# Reading a minibinder interface through its substitutions

The target is a HEPN domain-containing protein from Bacteroidota.

Target sequence: MKDNVIKIPANDIEINLYCFLGEALLKTQMAEQALSHSITLKMNPAETKERADEFLKQNQSYTFGHAIKIAIKEQLYSSSLQDSLNDFLKQRNWLVHKVICGNEENLNVENIKEELFHKIKSISDNAENIQRLIEYDLIEFCSSQGKNMSEICKLLKLQEQGLRIRKQ

Starting binder: MKTLTVTMVKPSGEIVGEVIVDYLEEELEHALDAANALLGNKILQKMYGLVAEDEEDEEVEIIIEES

The two are predicted to dock like this:
């Protein structure tokens, strides 16, 4: 077998696509985890640790769409945050269903590939924004419970700046 | 292949959270972004402990290491 065939320059574009998809999926899952934790804490704040852990496990077994329906029914979030969650659900469903090519595949056209990268990056950015919005909403909620959130706020500021190995 | 390790540690030296990402040298920026996203999960766990487990809001330090 000659070699062939394998990893030519065109494959580098496909490898970058998969890296962008991996990033988007990772950040989407982090946003989903943030939602699960928020629902758990907001709906069961006065229960024992064991009850909270059981509820969290149940919430983590729900699909993202189901969790968002719970948030609407229980009126857990401001209309602005809820709208952001609803919009993100559409992006997450596209990422999971359309990019895996359940119905249509658009990998053969160079111009479409560039627009695809932008769309995936937009989902990654929105997932980060969703997580941040949930985290700040949780800080407000936890503060209303009488908790000192100063160290959490410091950690969130670090996260917002991004991790860096700074050399100027 | 390199490894990026991000550690949340108490003043006592106790490790309360750890994120590990393997990466190719030219992918450091992606590795930092991935580690940052995973660190968010550790921050959520800390918030959860404050409320659900009645834990104290203890100081932690973030240590970033490459190997």
């Amino acid at each position: 077998m000659k070699d062939n065939v394998i990893k030519i320059p065109a494959n580098d574009i496909e490898i970058n696509l998969y890296c962008f998809l991996g990033e988007a999926l990772l950040k989407t899952q982090m946003a989903e985890q943030a939602l699960s934790h928020s629902i758990t804490l907001k709906m069961n704040p006065a229960e024992t640790k064991e009850r909270a852990d059981e509820f969290l496990k149940q919430n983590q077994s729900y699909t993202f769409g189901h969790a968002i329906k719970i948030a609407i029914k229980e009126q857990l979030y401001s209309s602005s945050l809820q709208d952001s969650l609803n919009d993100f659900l559409k992006q997450r469903n596209w990422l999971v269903h359309k990019v895996i090519c359940g119905n249509e595949e658009n990998l053969n056209v160079e111009n479409i590939k560039e627009e695809l990268f932008h769309k995936i990056k937009s989902i990654s950015d929105n997932a980060e924004n969703i997580q941040r919005l949930i985290e700040y909403d949780l800080i407000e909620f936890c503060s209303s419970q009488g908790k000192n959130m100063s160290e959490i706020c410091k950690l969130l500021k670090l996260q917002e700046q991004g991790l860096r190995i700074r050399k100027q | 292949m390199k490894t990026l390790t991000v550690t949340m540690v108490k003043p006592s030296g106790e490790i309360v959270g750890e994120v590990i990402v393997d990466y190719l040298e030219e992918e450091l920026e992606h590795a930092l972004d991935a580690a940052n996203a995973l660190l968010g999960n550790k921050i959520l766990q800390k918030m959860y402990g404050l409320v659900a487990e009645d834990e104290e809001d203890e100081e932690v330090e973030i240590i970033i290491e490459e190997s």

Every structure and outcome here comes from a model's prediction, not from an experiment.

## 1. L44T

The starting binder is our first parent, and its helix residue L44 rests against target A34 and H37. Does L44T make it a better or a worse binder?

A far worse one is predicted, with no reliable binding position. Threonine is shorter, more polar and less comfortable in a helix, so it probably fills leucine's place poorly.

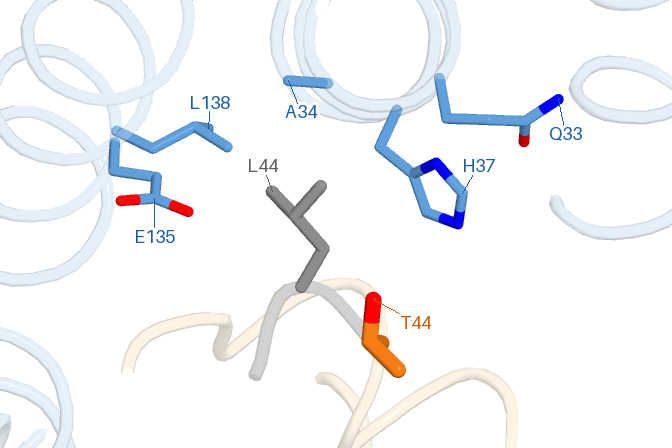
L44T laid onto the parent's pose near target A34 and H37, with the old side chain gray, the new one orange and target residues blue. Throughout, dashed lines are the polar contacts of just the one model drawn; the text goes by what most predictions agree on, which may be fewer bonds.

## 2. G40A and L50S

Binder G40 grazes target Q131, E135 and Q159, while L50 contacts target M149 and I152 and hydrogen-bonds through its backbone to K147. Say we introduce G40A and L50S: gain, loss or no real change?

A large predicted loss, leaving the complex uncertain. Alanine may crowd a tight spot, or serine may give up useful nonpolar contact.

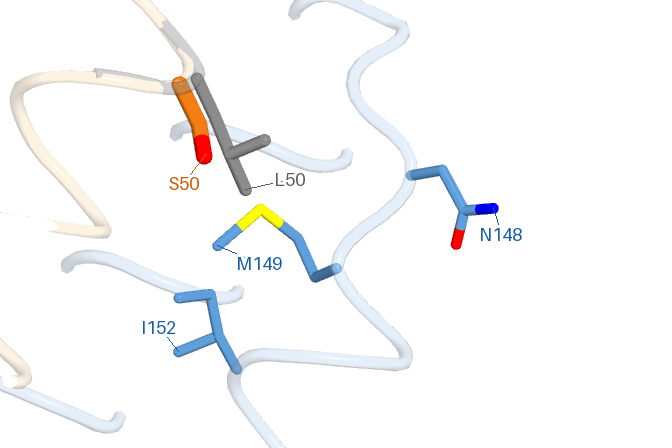
L50S beside target N148, M149 and I152.

## 3. L32V and D57P

Binder helix residue L32 touches target L163. D57, in a binder loop, touches target N148 and hydrogen-bonds to the backbone of S150 and E151. Is the L32V and D57P variant worth synthesizing for tighter binding?

No, it is expected to bind far worse, and no convincing pose emerges. Proline cannot reproduce aspartate's hydrogen bonds and valine suits helices poorly, so either could be responsible.

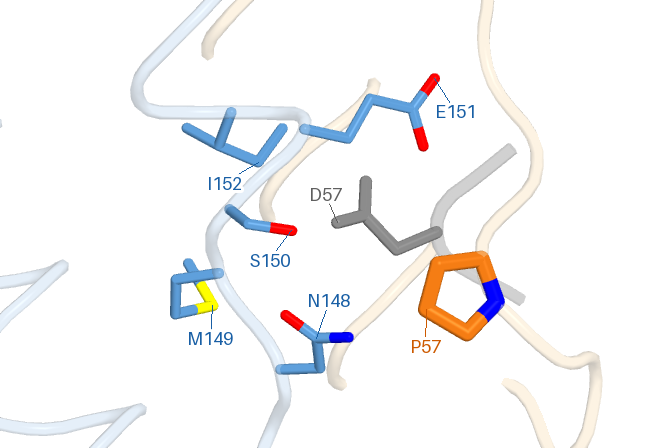
D57P beside target N148, S150 and E151.

## 4. Y48I and L50W

Binder Y48 lies among target H37, L41, A52 and L56, hydrogen-bonding to A52 and D53. Binder L50 meets target K147, M149 and I152. Are Y48I and L50W likely to hurt the interaction?

Yes, predicted binding weakens. Isoleucine keeps much of the packing but loses tyrosine's hydrogen bonds, a plausible cause. Tryptophan, now against target K147, N148 and M149, may also contribute.

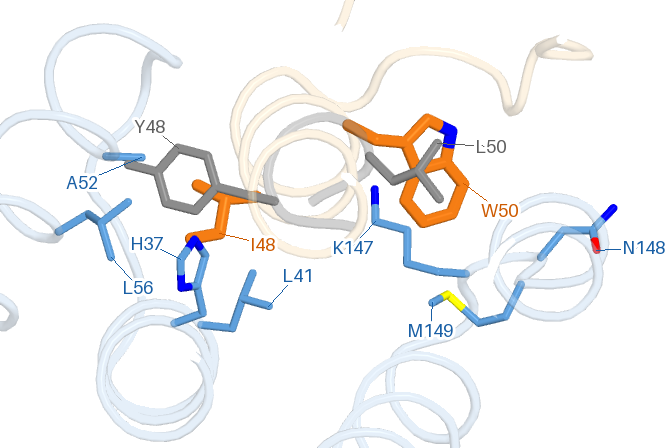
Y48I and L50W with target H37, L41, K147 and M149.

## 5. Y48T and D54W

This variant again replaces the hydrogen-bonding tyrosine, along with binder loop residue D54, which forms a salt bridge with target K147. Which way does affinity move with Y48T and D54W?

Downward, in the prediction. Threonine retains only target L41, and tryptophan trades the bridge for contact with target T48, K49 and A52. Both variants lacking Y48 suffer, suggesting that it matters, though neither isolates it.

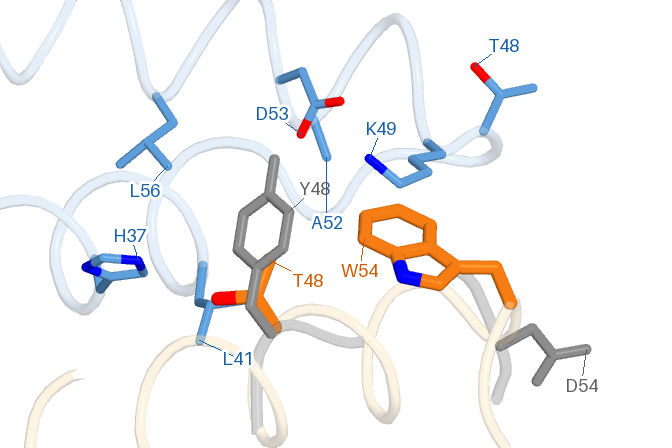
Y48T and D54W with target L41, T48, K49 and A52.

## 6. G49D and I64V

Binder helix residue G49 has no consistent partner, while strand residue I64 touches target L163. Do G49D and I64V yield a better or a worse binder?

A better one is predicted, and it becomes the parent. Aspartate forms a salt bridge with target K49, and valine still reaches L163. The charge pair or a steadier helix without glycine could help, but valine's share is unknown.

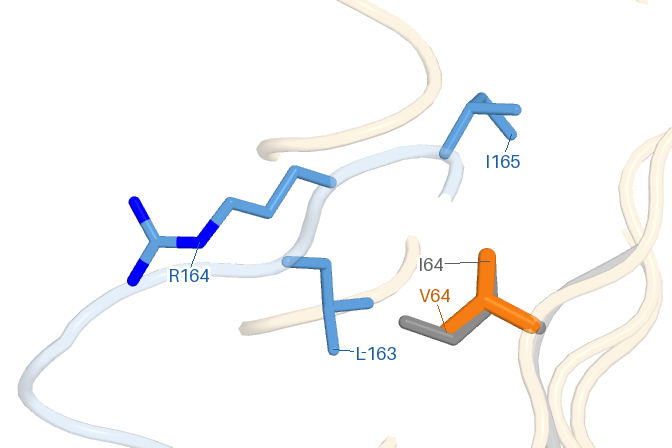
I64V beside target L163, R164 and I165.

## 7. D33K and D49Y

On the binder helix, D33 sits near the similarly negative target E23, and D49 pairs with target K49. Suppose we make D33K and D49Y: does binding gain, lose or hold?

It loses heavily in the model, which cannot place the binder confidently. Lysine ought to suit target E23, so suspicion falls on the bulky, uncharged tyrosine, although the effects cannot be separated.

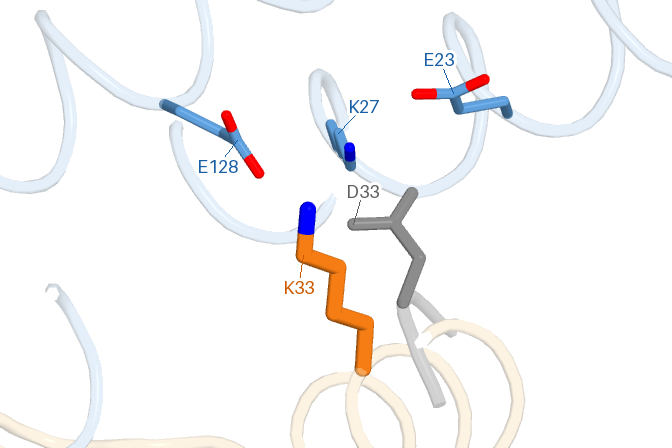
D33K laid onto the parent's pose near target E23, K27 and E128.

## 8. D33R and A52V

Binder D33 still faces target E23, and binder A52 only brushes target T48, K49 and A52. If tighter binding is the goal, is D33R with A52V worth making?

Yes, predicted binding improves, making this the parent. Arginine bridges to target E23 despite the positive K27 nearby, and valine settles against target K49 and A52. Binder H30 also gains contact with target C19, F20 and E23. Charge matching and fuller packing may both help.

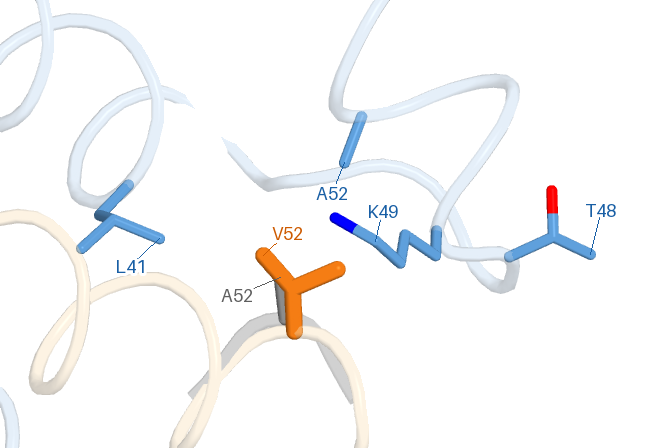
A52V beside target L41, T48, K49 and A52.

## 9. L39P

Binder L39 leans on target Q159. Would you expect L39P to harm the interaction?

Yes, the predicted harm is severe, with no dependable pose. Proline lacks a backbone hydrogen-bond donor and probably disrupts the helix that carries most of the interface.

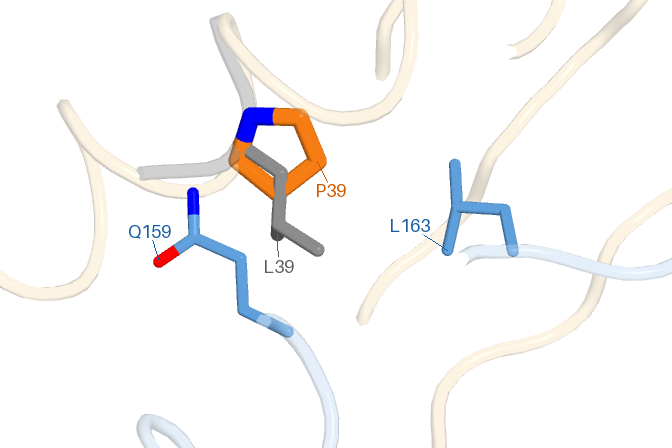
L39P beside target Q159 and L163.

## 10. L4V and N36L

Binder strand residue L4 skims target I165. Binder helix residue N36 touches target L163 and hydrogen-bonds to Q159 through both backbone and side chain. Where do L4V and N36L take affinity?

Sharply downward, by prediction. Valine makes no lasting contact, and leucine touches target G162 and L163 but cannot hydrogen-bond to the backbone of Q159. That missing bond seems the likelier cause, since binder L4 was peripheral.

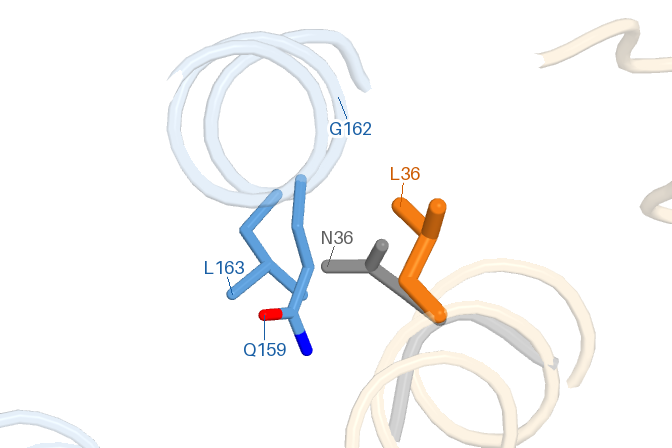
N36L beside target Q159, G162 and L163.

## 11. L38R

Binder helix residue L38 lies against target L26. Is the binder better or worse with L38R?

Neither: predicted binding is comparable, and the parent stays. Arginine still meets target L26, perhaps because its hydrocarbon stem can stand in for leucine.

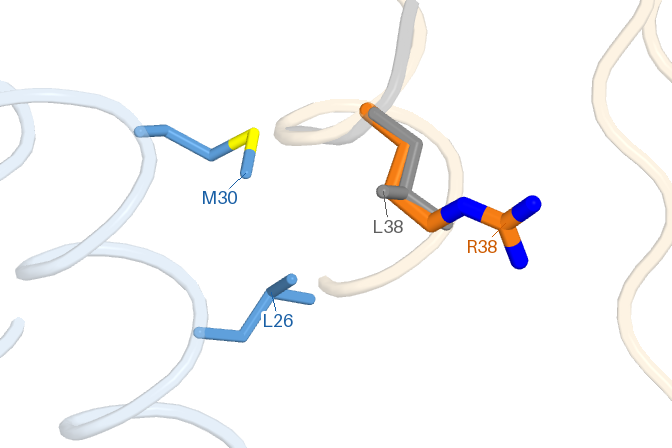
L38R beside target L26 and M30.

## 12. L50Y

In this parent, binder L50 rests on target K147. Say we build in L50Y: gain, loss or little difference?

Little difference is predicted, so leucine stays. Tyrosine contacts target K147 and M149 and hydrogen-bonds to the N148 backbone, while binder D57 loses its bond to target E151. These changes may cancel.

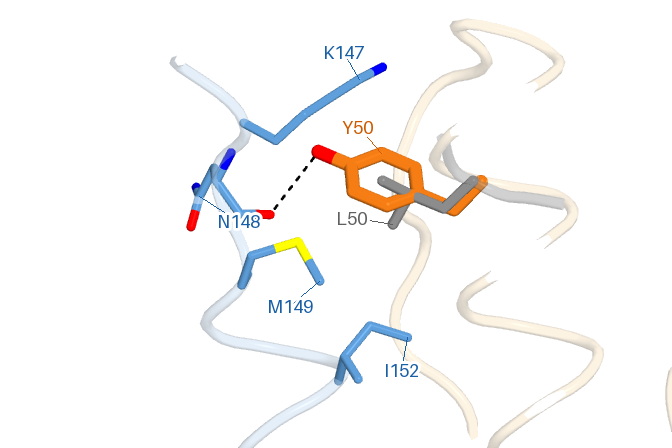
L50Y beside target K147, N148, M149 and I152.

## 13. L44F and E59R

Binder L44 nestles against target Q33, A34 and H37, while loop residue E59 scarcely reaches target E151 and K154. Does L44F with E59R merit synthesis as a tighter binder?

No, it is expected to bind worse. Phenylalanine extends to target I134, E135 and L138, and arginine touches E151, but binder L39 and I62 lose contacts. The larger ring may displace the helix, though arginine cannot be cleared of blame.

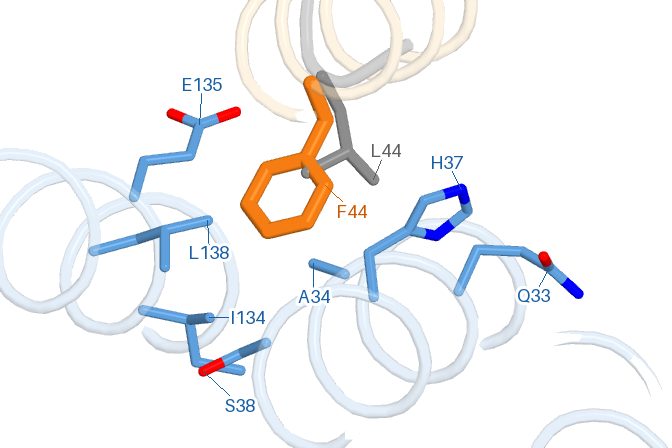
L44F among target A34, H37, I134, E135 and L138.

## 14. A34S

Binder helix residue A34 makes glancing contact with target L26. Is A34S likely to hurt?

No, modelled binding stays about the same, and the parent is kept. Serine is just as peripheral. The bridge from binder D49 to target K49 disappears, as it does with L38R, suggesting that it is dispensable.

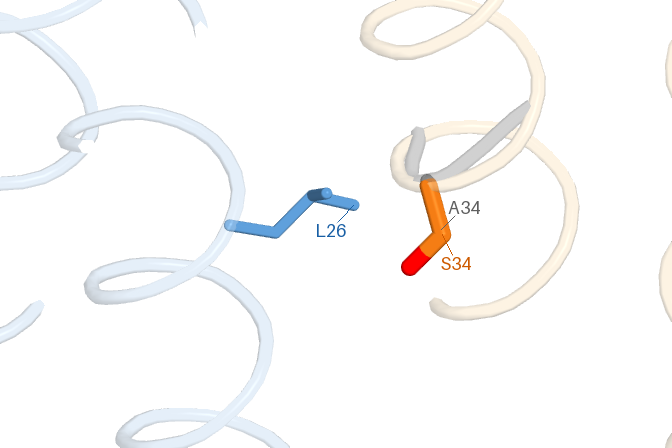
A34S beside target L26.

## 15. K46Y

Binder helix residue K46 lies across target I152 and L155. In which direction does K46Y move affinity?

Upward, according to the model, and this variant becomes the parent. Tyrosine meets the same nonpolar residues, which probably favor a ring over a charged chain. Binder L32, N36 and L50 also pick up contacts.

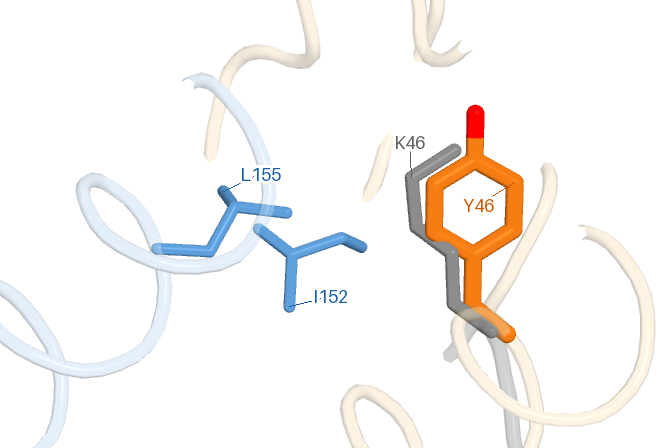
K46Y beside target I152 and L155.

## 16. I43L and D57L

Binder helix residue I43 contacts target L155, L156 and Q159, while binder D57 hydrogen-bonds to the backbone of target S150 and E151. Do I43L and D57L give a better or a worse binder?

A worse one is predicted. Binder L43 keeps the same partners, whereas L57 touches target N148, M149 and E151 without those hydrogen bonds. Aspartate probably caps the start of a target helix, which leucine cannot do, though the altered shape at position 43 may matter too.

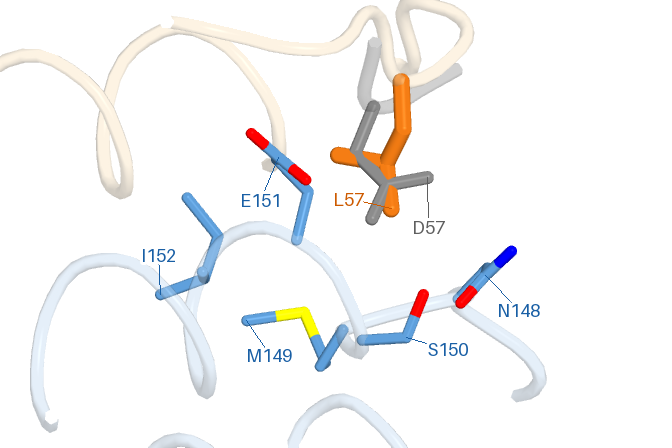
D57L beside target N148, M149, S150 and E151.

## What this target wants from a binder

The best design carries D33R, K46Y, G49D, A52V and I64V. It is predicted to bind far better than the start, with a confidently modelled interface.

Final binder: MKTLTVTMVKPSGEIVGEVIVDYLEEELEHALRAANALLGNKILQYMYDLVVEDEEDEEVEIIVEES

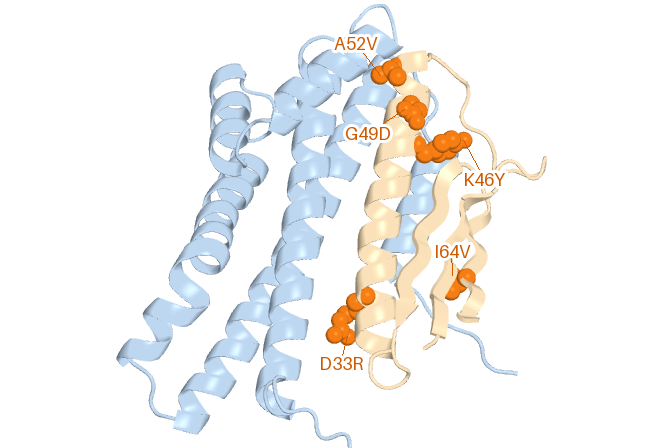
The final complex, with the target pale blue, the binder pale orange and side chains that differ from the start as orange spheres.

The predictions favor an unbroken binder helix with nonpolar I43, L44 and M47 against the target's helices. Single substitutions support leucine over threonine at 44 and tyrosine over lysine at 46. Binder positions 34, 38 and 50 tolerate serine, arginine and tyrosine, respectively.

With less certainty, because the evidence comes from paired substitutions, they favor keeping the hydrogen bonds of binder N36, Y48 and D57 to the target backbone. They also favor arginine at 33 opposite target E23, with aspartate at 49 and valine at 52 near target K49.

They argue against proline within the helix, against swapping those hydrogen-bonding side chains for nonpolar ones, and probably against extra bulk at binder position 44.